A tryptophan near the C-terminus stands out in this binding site on an AMP-binding enzyme from Veillonella. It sits in a helix beside a tyrosine, close to an isoleucine-rich strand. The binder is a nanobody, numbered sequentially like the target. All structures and binding effects described here are computed, and however reasonable they look, none has been measured.

The target, possibly one domain of the enzyme: MELYLQSLQGVSEVAIIDIADEIRGEDYVVYMVLDGEARLSEVIELLHNKRPPVEWPKAIIEIPVLPLTECSKVDKRKLKEWYNKG

The starting nanobody: QVQLVETGGGLVQAGGSLRLSCAASGNISSLFRMGWYRQAPGKQRELVAAIFINGDTAYADSVQGRFTISRDNAKNAVYLQMNSLTPEDTAVYFCNAETRKDGIYVNDYQYWGQGTQVTVSS

Computed backbone of the complex, before any changes:
């Protein structure tokens, strides 16, 4: 899924976090940075038209920039904090 | 349902400042991310600032250091302080809020304001 979403026109960066789901066992959330050539609604519509519902993420969230660690890697802990309330 | 109303747009000279306000009404307890988008003539809408439920903020490179998003829970309001404005900042600015819901349709529960025009003259 990450490679597929990264390949879409207008998608600049993609990051995925795993989340627990008691009903489905495991689920995931997608964060995206868009470059102004695509809108989030267009990406969601394309996903819904091209991929079956079983493959869909729990959410796709647009952000202006990916959070990075001091080592310049994607800070997935911060991404999880942004999704969870506490 | 949540309703969002933007205010504070207008005409300003380059180098000037504006503060946009977004008043939220209705049940806002489920909102987890609010943001400001802008749309310049002939361009797609872009996200310039976001504030998350834990209070963290994020900004597009083009506005980093000049724009500040903040939230006032007592007034049910989100603000965008815009400093050092340039003509490239001219756009309609939209307030946006996302809710978190169980299921795979979180983004189908977005709320948008009507937009407020910001015009920066040289």
């Amino acid at each position: 899924m990450e490679l597929y979403l990264q390949s879409l026109q207008g998608v600049s960066e993609v990051a995925i976090i795993d989340i627990a789901d008691e009903i489905r066992g495991e689920d995931y959330v997608v964060y995206m940075v868009l470059d102004g050539e695509a809108r989030l609604s267009e990406v969601i519509e394309l996903l819904h038209n091209k991929r079956p519902p079983v493959e869909w993420p729990k959410a796709i969230i647009e952000i202006p920039v990916l959070p990075l660690t001091e080592c310049s890697k994607v800070d997935k802990r911060k991404l999880k904090e942004w999704y969870n309330k506490g | 349902q949540v309703q969002l109303v933007e205010t504070g747009g207008g005409l300003v000279q380059a180098g000037g400042s504006l503060r946009l306000s977004c008043a939220a009404s209705g049940n806002i307890s489920s909102l987890f991310r609010m943001g400001w988008y802008r749309q310049a003539p002939g361009k797609q809408r872009e996200l310039v600032a976001a504030i998350f439920i834990n209070g963290d903020t994020a900004y597009a490179d083009s506005v980093q250091g000049r724009f500040t998003i903040s939230r006032d829970n007592a007034k049910n309001a989100v603000y965008l302080q815009m400093n050092s404005l340039t003509p490239e900042d001219t756009a309609v600015y939209f307030c946006n809020a996302e809710t978190r819901k169980d299921g795979i349709y979180v983004n189908d529960y977005q709320y948008w304001g009507q937009g407020t025009q910001v015009t920066v003259s040289s």

At the outset, the binder's CDR1 meets the strand, with F32 against target I61 and R33 hydrogen-bonded to the backbone of target E62. Framework residues Y37 and L47 cover target E62 to P64. In CDR2, F52 and D56 contact the tryptophan, W82, while CDR3 reaches target W56 and Y83. Each step mutates the incumbent, the best design so far, and is judged against it.

What does D108G do in CDR3? Predicted binding is reduced. Binder D108 has no stable partner on the target, yet the glycine variant cannot be placed reliably. The contacts do not explain this, though glycine may loosen the loop.

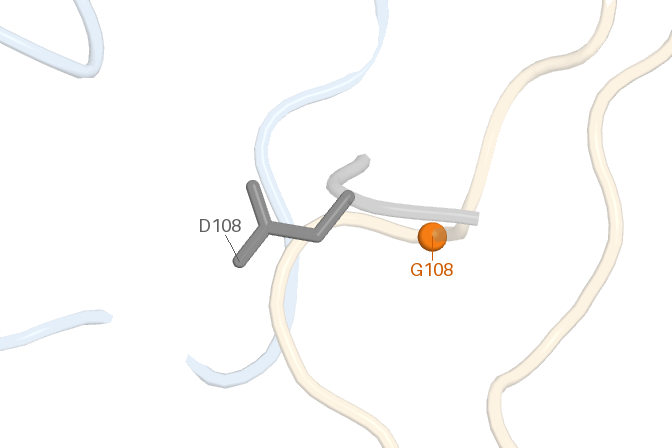
D108G overlaid on the earlier pose, with no target residue near enough to draw; close-ups show old side chains in gray, new ones in orange and target residues in blue. Dashes in these pictures mark polar contacts in a single prediction; the text goes by what most predictions agree on, which may be fewer bonds.

How does F32L+E98I fare? It brings a large predicted gain and becomes the incumbent. In CDR1, F32 rested on target I61, whereas L32 lies against target Y83. In CDR3, E98 only grazed target L40 and I61, whereas I98 packs against I61, as binder R33 now does too. Aliphatic side chains plausibly suit this nonpolar patch better than a ring and a carboxylate, but neither mutation can be credited alone.

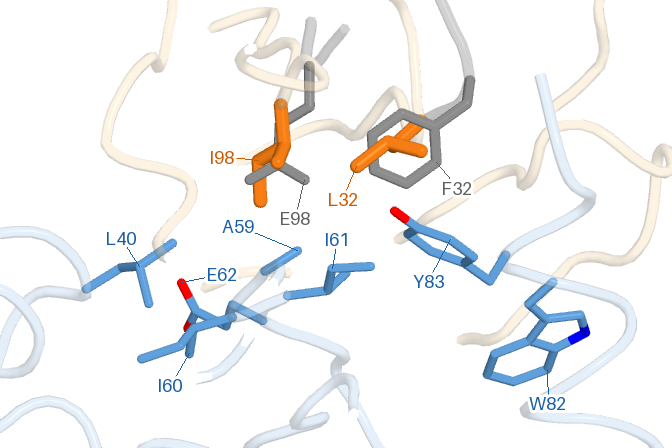
F32L+E98I with target L40, I61, W82 and Y83.

What about N54H in CDR2? The result is a large predicted loss. N54 lightly brushes target E81 and W82, while the histidine leans on target K85. Binder F52 picks up target Y31, but binder R33 loses its packing on I61. The bulkier ring may nudge the binder away from its fit on the strand.

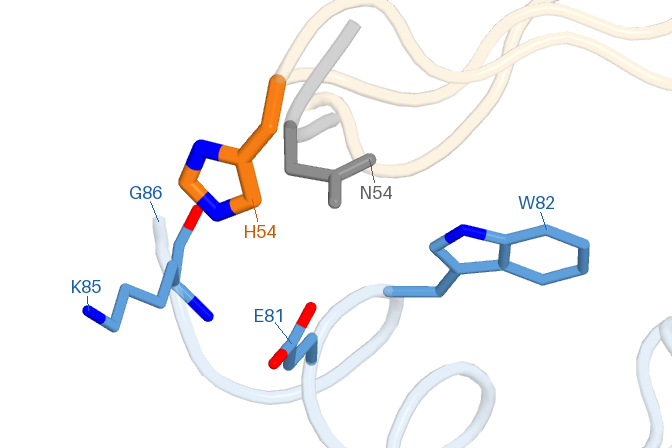
N54H beside target E81, W82, K85 and G86.

What comes of I53R+N54D+D108G? Predicted binding is essentially unchanged, so the incumbent stays. In CDR2, I53 packed against target W82 and Y83, and R53 instead hydrogen-bonds to the Y83 backbone. D54 meets target W82 and K85, making a backbone hydrogen bond with the latter, but brings its negative charge near target E81. G108 skims target K58 and A59. Binder R100 loses its bond to the Y83 backbone, so gains and costs may cancel.

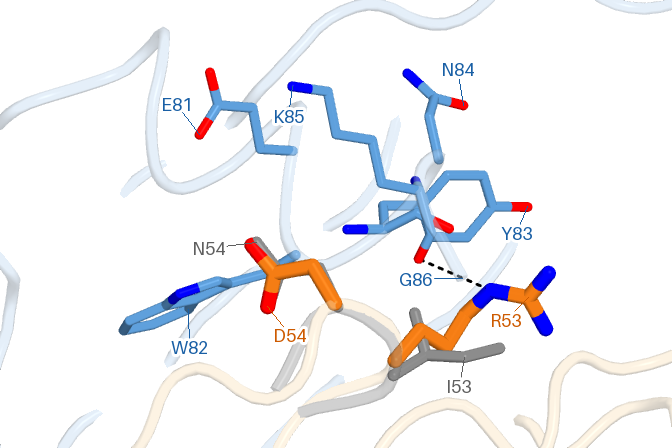
I53R+N54D along target E81 to G86.

And I53R+D56S+R100L? This combination is predicted to be very damaging, and no dependable pose emerges. Besides replacing I53, it removes binder D56's salt bridge to target K78 and hydrogen bond to target W82, along with the CDR3 arginine that bonds to target Y83. Serine is short and uncharged, so it is unlikely to do the aspartate's job, although the blame cannot be divided here.

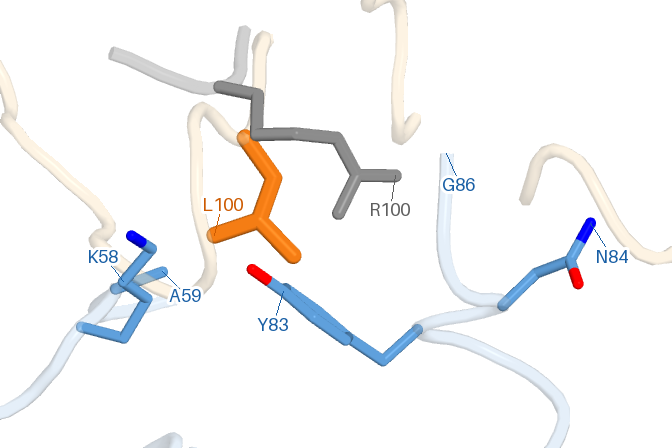
R100L overlaid on the earlier pose, near target K58, A59 and Y83.

Where does N54D+R100L+N107G lead? By the model, the variant is far less likely to bind. N54 and CDR3's N107 make only glancing contacts in the incumbent, the latter with target I44, so R100's hydrogen bonds to target Y83 are the most visible thing at stake. The new pose is too uncertain to show what replaces them.

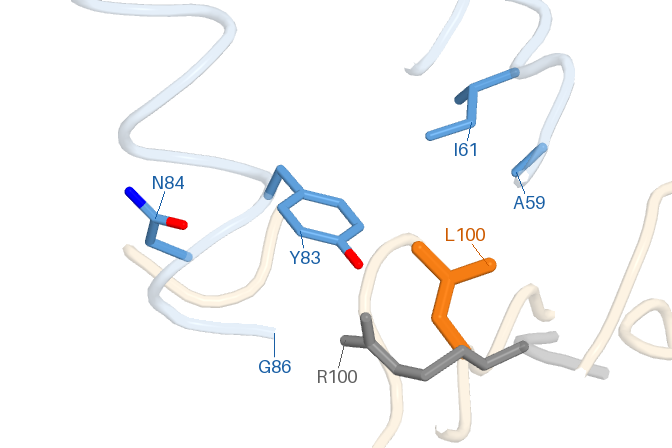
R100L with target A59, I61, Y83 and N84.

What if the step is just R100L+N107G? Predicted binding is again sharply reduced, with no trustworthy placement. N54D is therefore not needed for the loss. Giving up the arginine's bonds to target Y83 while adding a flexible glycine may leave CDR3 poorly anchored, but the two effects are not separated.

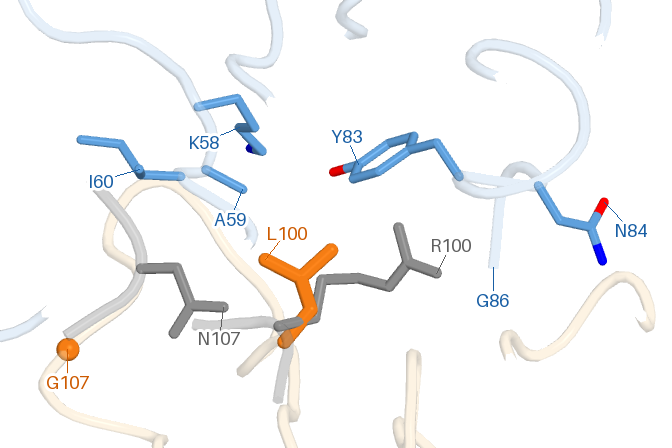
R100L+N107G overlaid on the earlier pose, with target K58, I60 and Y83.

How does the model treat N54S+Y59K+Y105R? It predicts a large loss. The two CDR2 positions remain marginal, S54 near target W82 and K59 near target P64 and V65. In CDR3, Y105 lay against target W56 and K58, whereas R105 scarcely reaches target H48. Binder R33 and I98 both lose target I61. The missing aromatic and strand packing probably outweighs new contacts with target Y31 and I60.

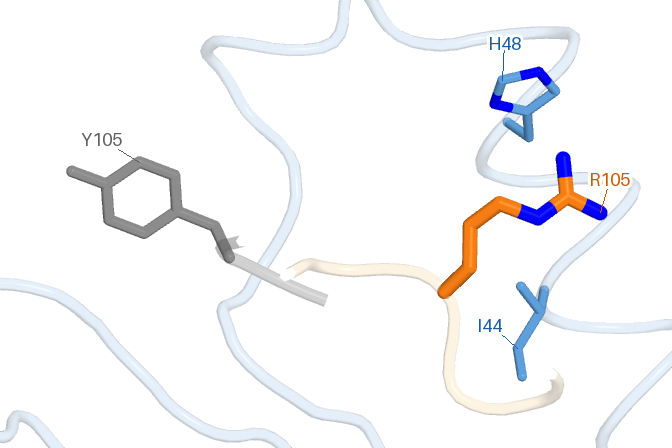
Y105R near target I44 and H48, with the old binder overlaid on the new pose.

What does D108G alone do with L32 and I98 in place? It is predicted to be strongly damaging. Binder D108 still has no lasting target contact, and the variant has no reliable pose, so a role in shaping CDR3 remains a guess. The same mutation was tolerated alongside I53R+N54D, which hints that this pair compensates.

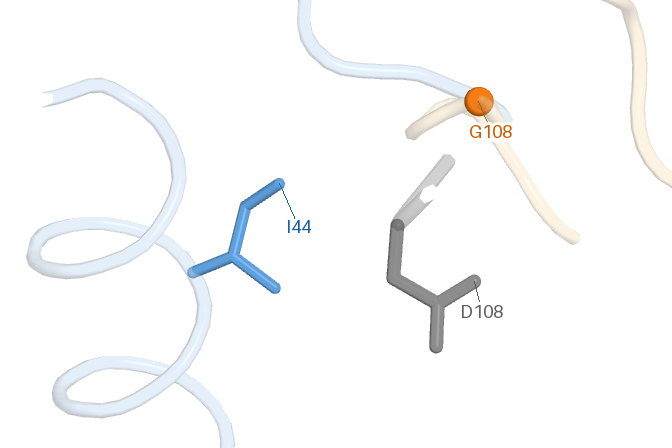
D108G overlaid on the earlier pose, near target I44.

What happens with I53R+N54D+R100L? Predicted binding is improved, and all three mutations join the incumbent. R53 hydrogen-bonds to the backbone of target Y83 and lies along N84 and K85, despite the lysine's like charge. D54 packs against target E81 and W82, also accepting a like charge. L100 trades the arginine's hydrogen bonds for packing on target K58 and Y83, while binder K101 gains contact with target W56 and a backbone hydrogen bond to K58.

One reading is that R53 takes over the Y83 backbone, freeing position 100 to be nonpolar. The earlier loss with I53R+D56S+R100L suggests that this also needs D54, D56 or both.

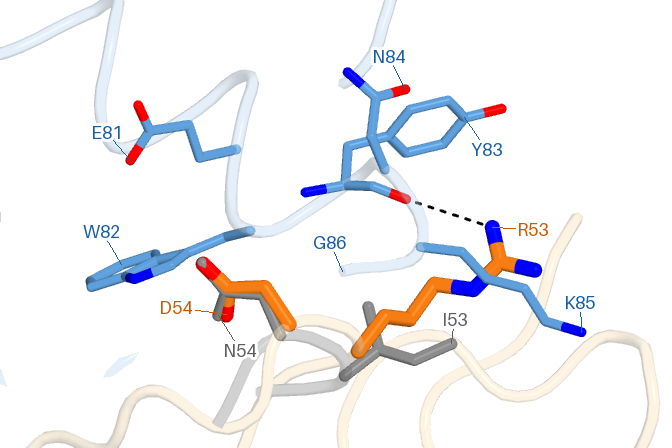
I53R+N54D with target E81, W82, Y83, N84 and K85.

What is the effect of F52Y in CDR2? A large predicted loss follows from this single added hydroxyl. F52 packs against target I63 and W82, a nonpolar spot that probably offers a hydroxyl neither room nor a partner. The tyrosine variant yields no pose firm enough to check that.

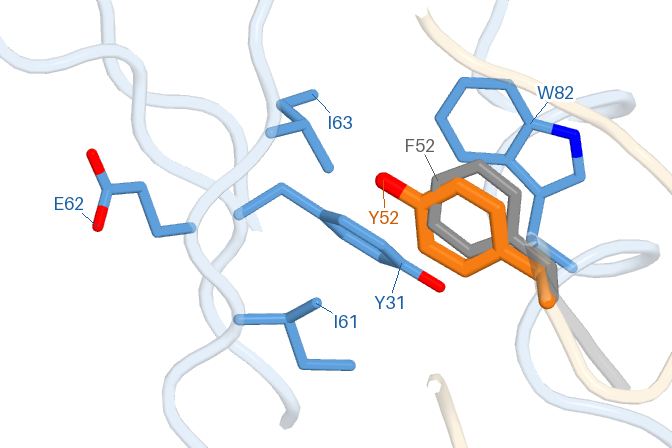
F52Y overlaid on the earlier pose, among target Y31, I61, I63 and W82.

How about A58V+V106L? The pair is much less likely to bind, by the model. A58 in CDR2 sits against target P64, and V106 in CDR3 against the helix bearing target S41, I44 and E45. Both mutations add bulk at existing contacts, so crowding is plausible, but the variant cannot be positioned with confidence.

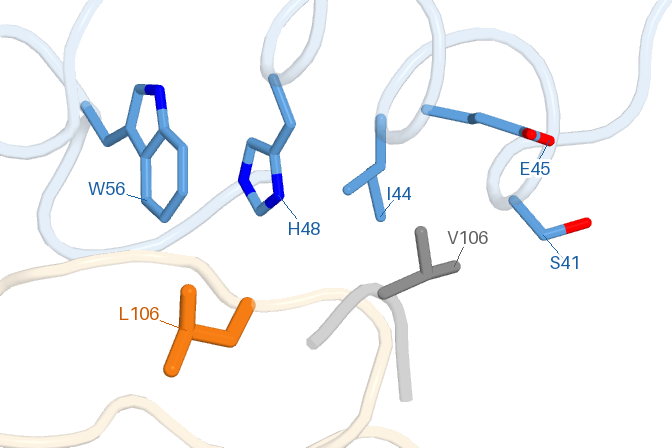
V106L overlaid on the earlier pose, with target S41, I44, E45 and H48.

What follows from L32Y+R53G? Predicted binding is greatly reduced, and the pose becomes uncertain. In this incumbent, L32 touches target I61 and Y83, and R53 runs along target Y83 to K85. Tyrosine puts a large, polar-tipped ring at the first site, while glycine strips the side chain from the second. Either could be responsible.

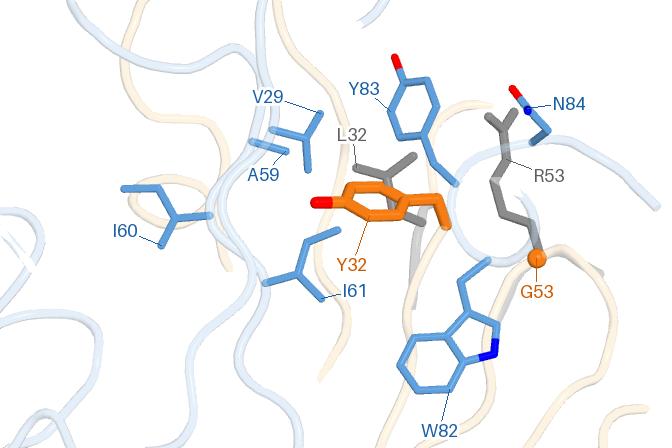
L32Y+R53G overlaid on the earlier pose, with target I61, W82, Y83 and N84.

What does R53K change? It gives a predicted loss. Lysine keeps the positive charge, the bond to target Y83's backbone and the contact with target K85. It no longer packs on target N84, however, and binder D54 loses its packing on E81. Arginine's broad guanidinium group seems to supply a fit that charge alone does not.

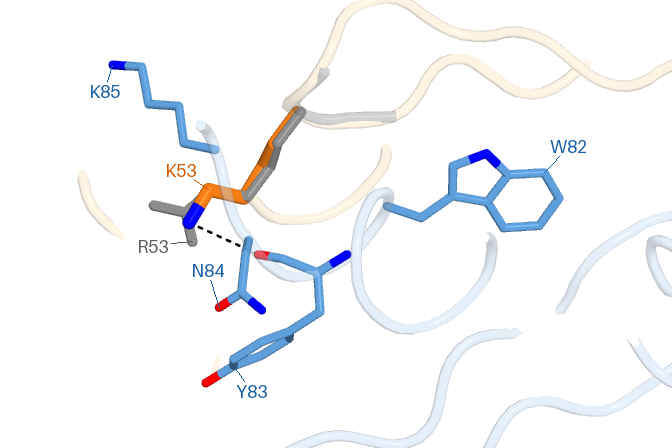
R53K beside target W82, Y83, N84 and K85.

And R53H? It is predicted to be highly damaging. Histidine bonds to the backbones of target E81, W82 and K85 in place of Y83, and the binder shifts. New contacts form with target R39, P57 and P64, but binder R33 comes off I61, and binder D54 stops packing on E81 and W82. The new hydrogen bonds apparently do not repay the disturbed packing.

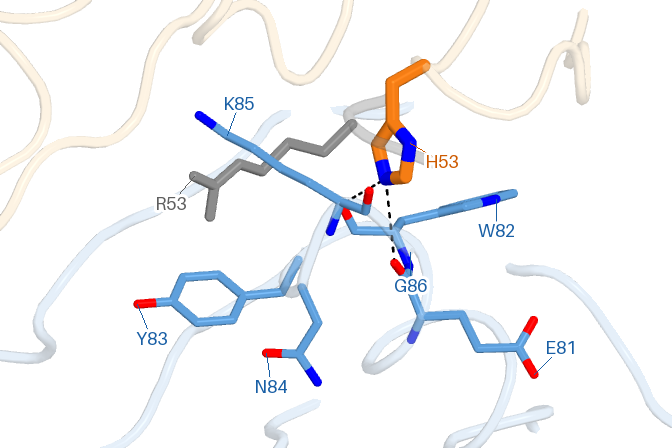
R53H along target E81 to G86.

How does L32V turn out? It is predicted to be advantageous and is carried forward. Valine keeps leucine's contacts with target I61 and Y83. Binder R53 adds packing on Y83 and a backbone hydrogen bond with target W82, and binder K101 bonds to the backbone of target W56, though binder V106 loses E45. The shorter side chain may let the neighbouring loops settle closer.

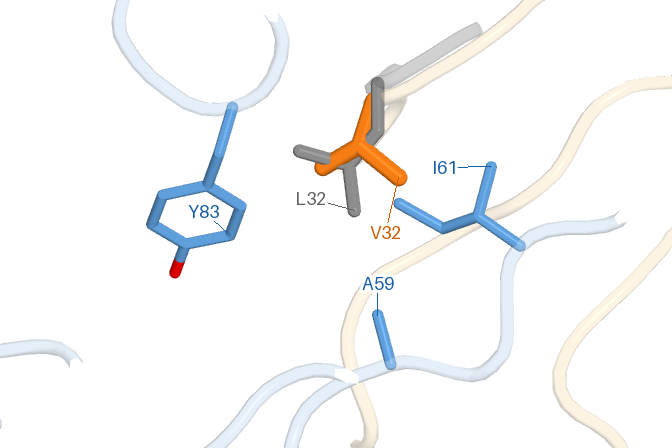
L32V with target A59, I61 and Y83.

What about D54S+L100E+Y105A? The trio is predicted to be tolerated, without displacing the incumbent. S54 removes the like charge near target E81 and makes backbone bonds with target W82 and N84. E100 keeps leucine's packing partners and hydrogen-bonds to target Y83. On the other hand, A105 lacks the tyrosine's contact with target P53, binder D56 loses its salt bridge to K78, and binder R53 loses its W82 bond and N84 contact. These exchanges appear to balance.

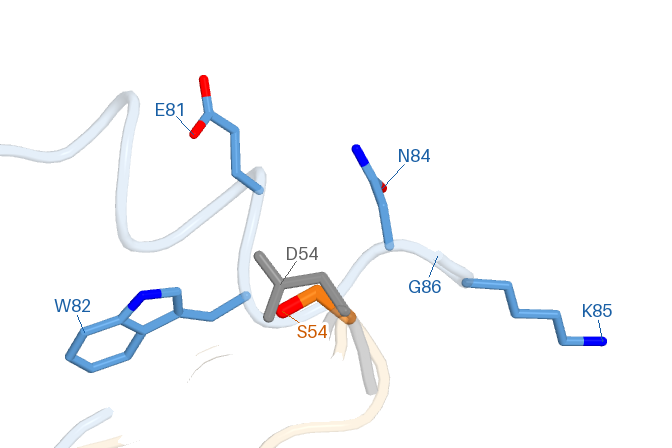
D54S beside target E81, W82, N84 and K85.

What does V32T do? Predicted binding is steeply reduced. Threonine has nearly valine's shape, with a hydroxyl replacing a methyl, yet it holds no stable contact where valine met target I61 and Y83. Binder R53 also loses its bond to W82 and its packing on Y83 and N84. New CDR3 contacts do not rescue the variant, which suggests that position 32 needs to be nonpolar as well as compact.

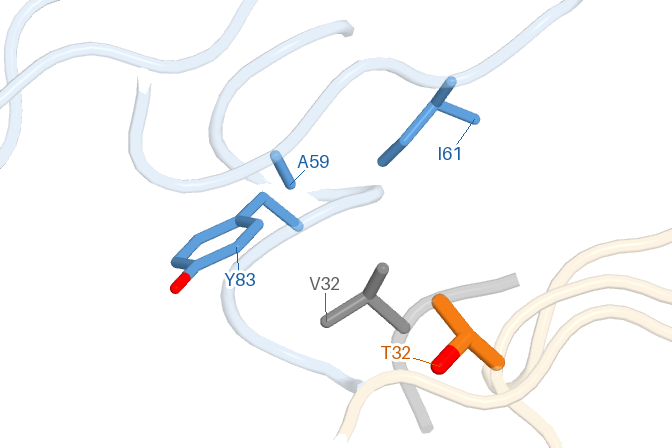
V32T with target A59, I61 and Y83.

The best design overall carries F32V+I53R+N54D+E98I+R100L. It shows a large predicted gain over the start, and its interface is modelled with confidence.

Its sequence: QVQLVETGGGLVQAGGSLRLSCAASGNISSLVRMGWYRQAPGKQRELVAAIFRDGDTAYADSVQGRFTISRDNAKNAVYLQMNSLTPEDTAVYFCNAITLKDGIYVNDYQYWGQGTQVTVSS

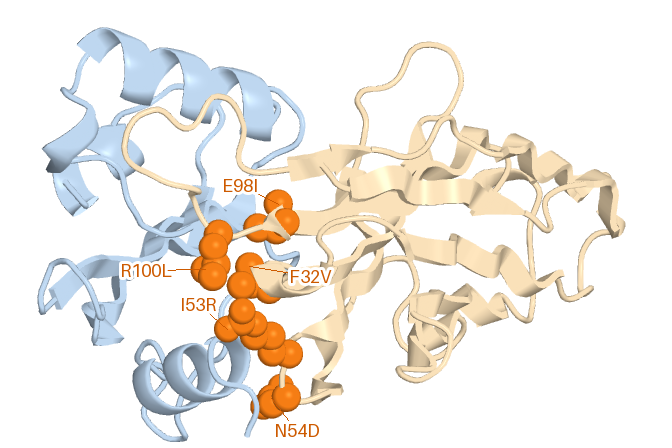
The whole final complex, with the target pale blue, the binder pale orange and side chains that differ from the start as orange spheres.

So what does this target want from a binder? The predictions favor aliphatic cover for target I61 and Y83, supplied by binder V32 and I98. They favor phenylalanine at binder position 52 against target I63 and W82, and arginine over lysine or histidine at 53, along target Y83 to K85. The best design also keeps binder D56 paired with target K78 and W82, binder R33, Y37 and L47 along target I61 to P64, and binder K101 and Y109 around target W56 to I60. Binder positions 54 and 100 accept more than one chemistry, depending on the mutations that accompany them.

The predictions disfavor a hydroxyl at binder position 32 or 52, histidine at 54, and extra bulk at 58 and 106 together. They also counsel caution with new glycines in CDR3, even where the replaced residue hardly meets the target, and with any mutation that gains contacts elsewhere while loosening the packing on target I61.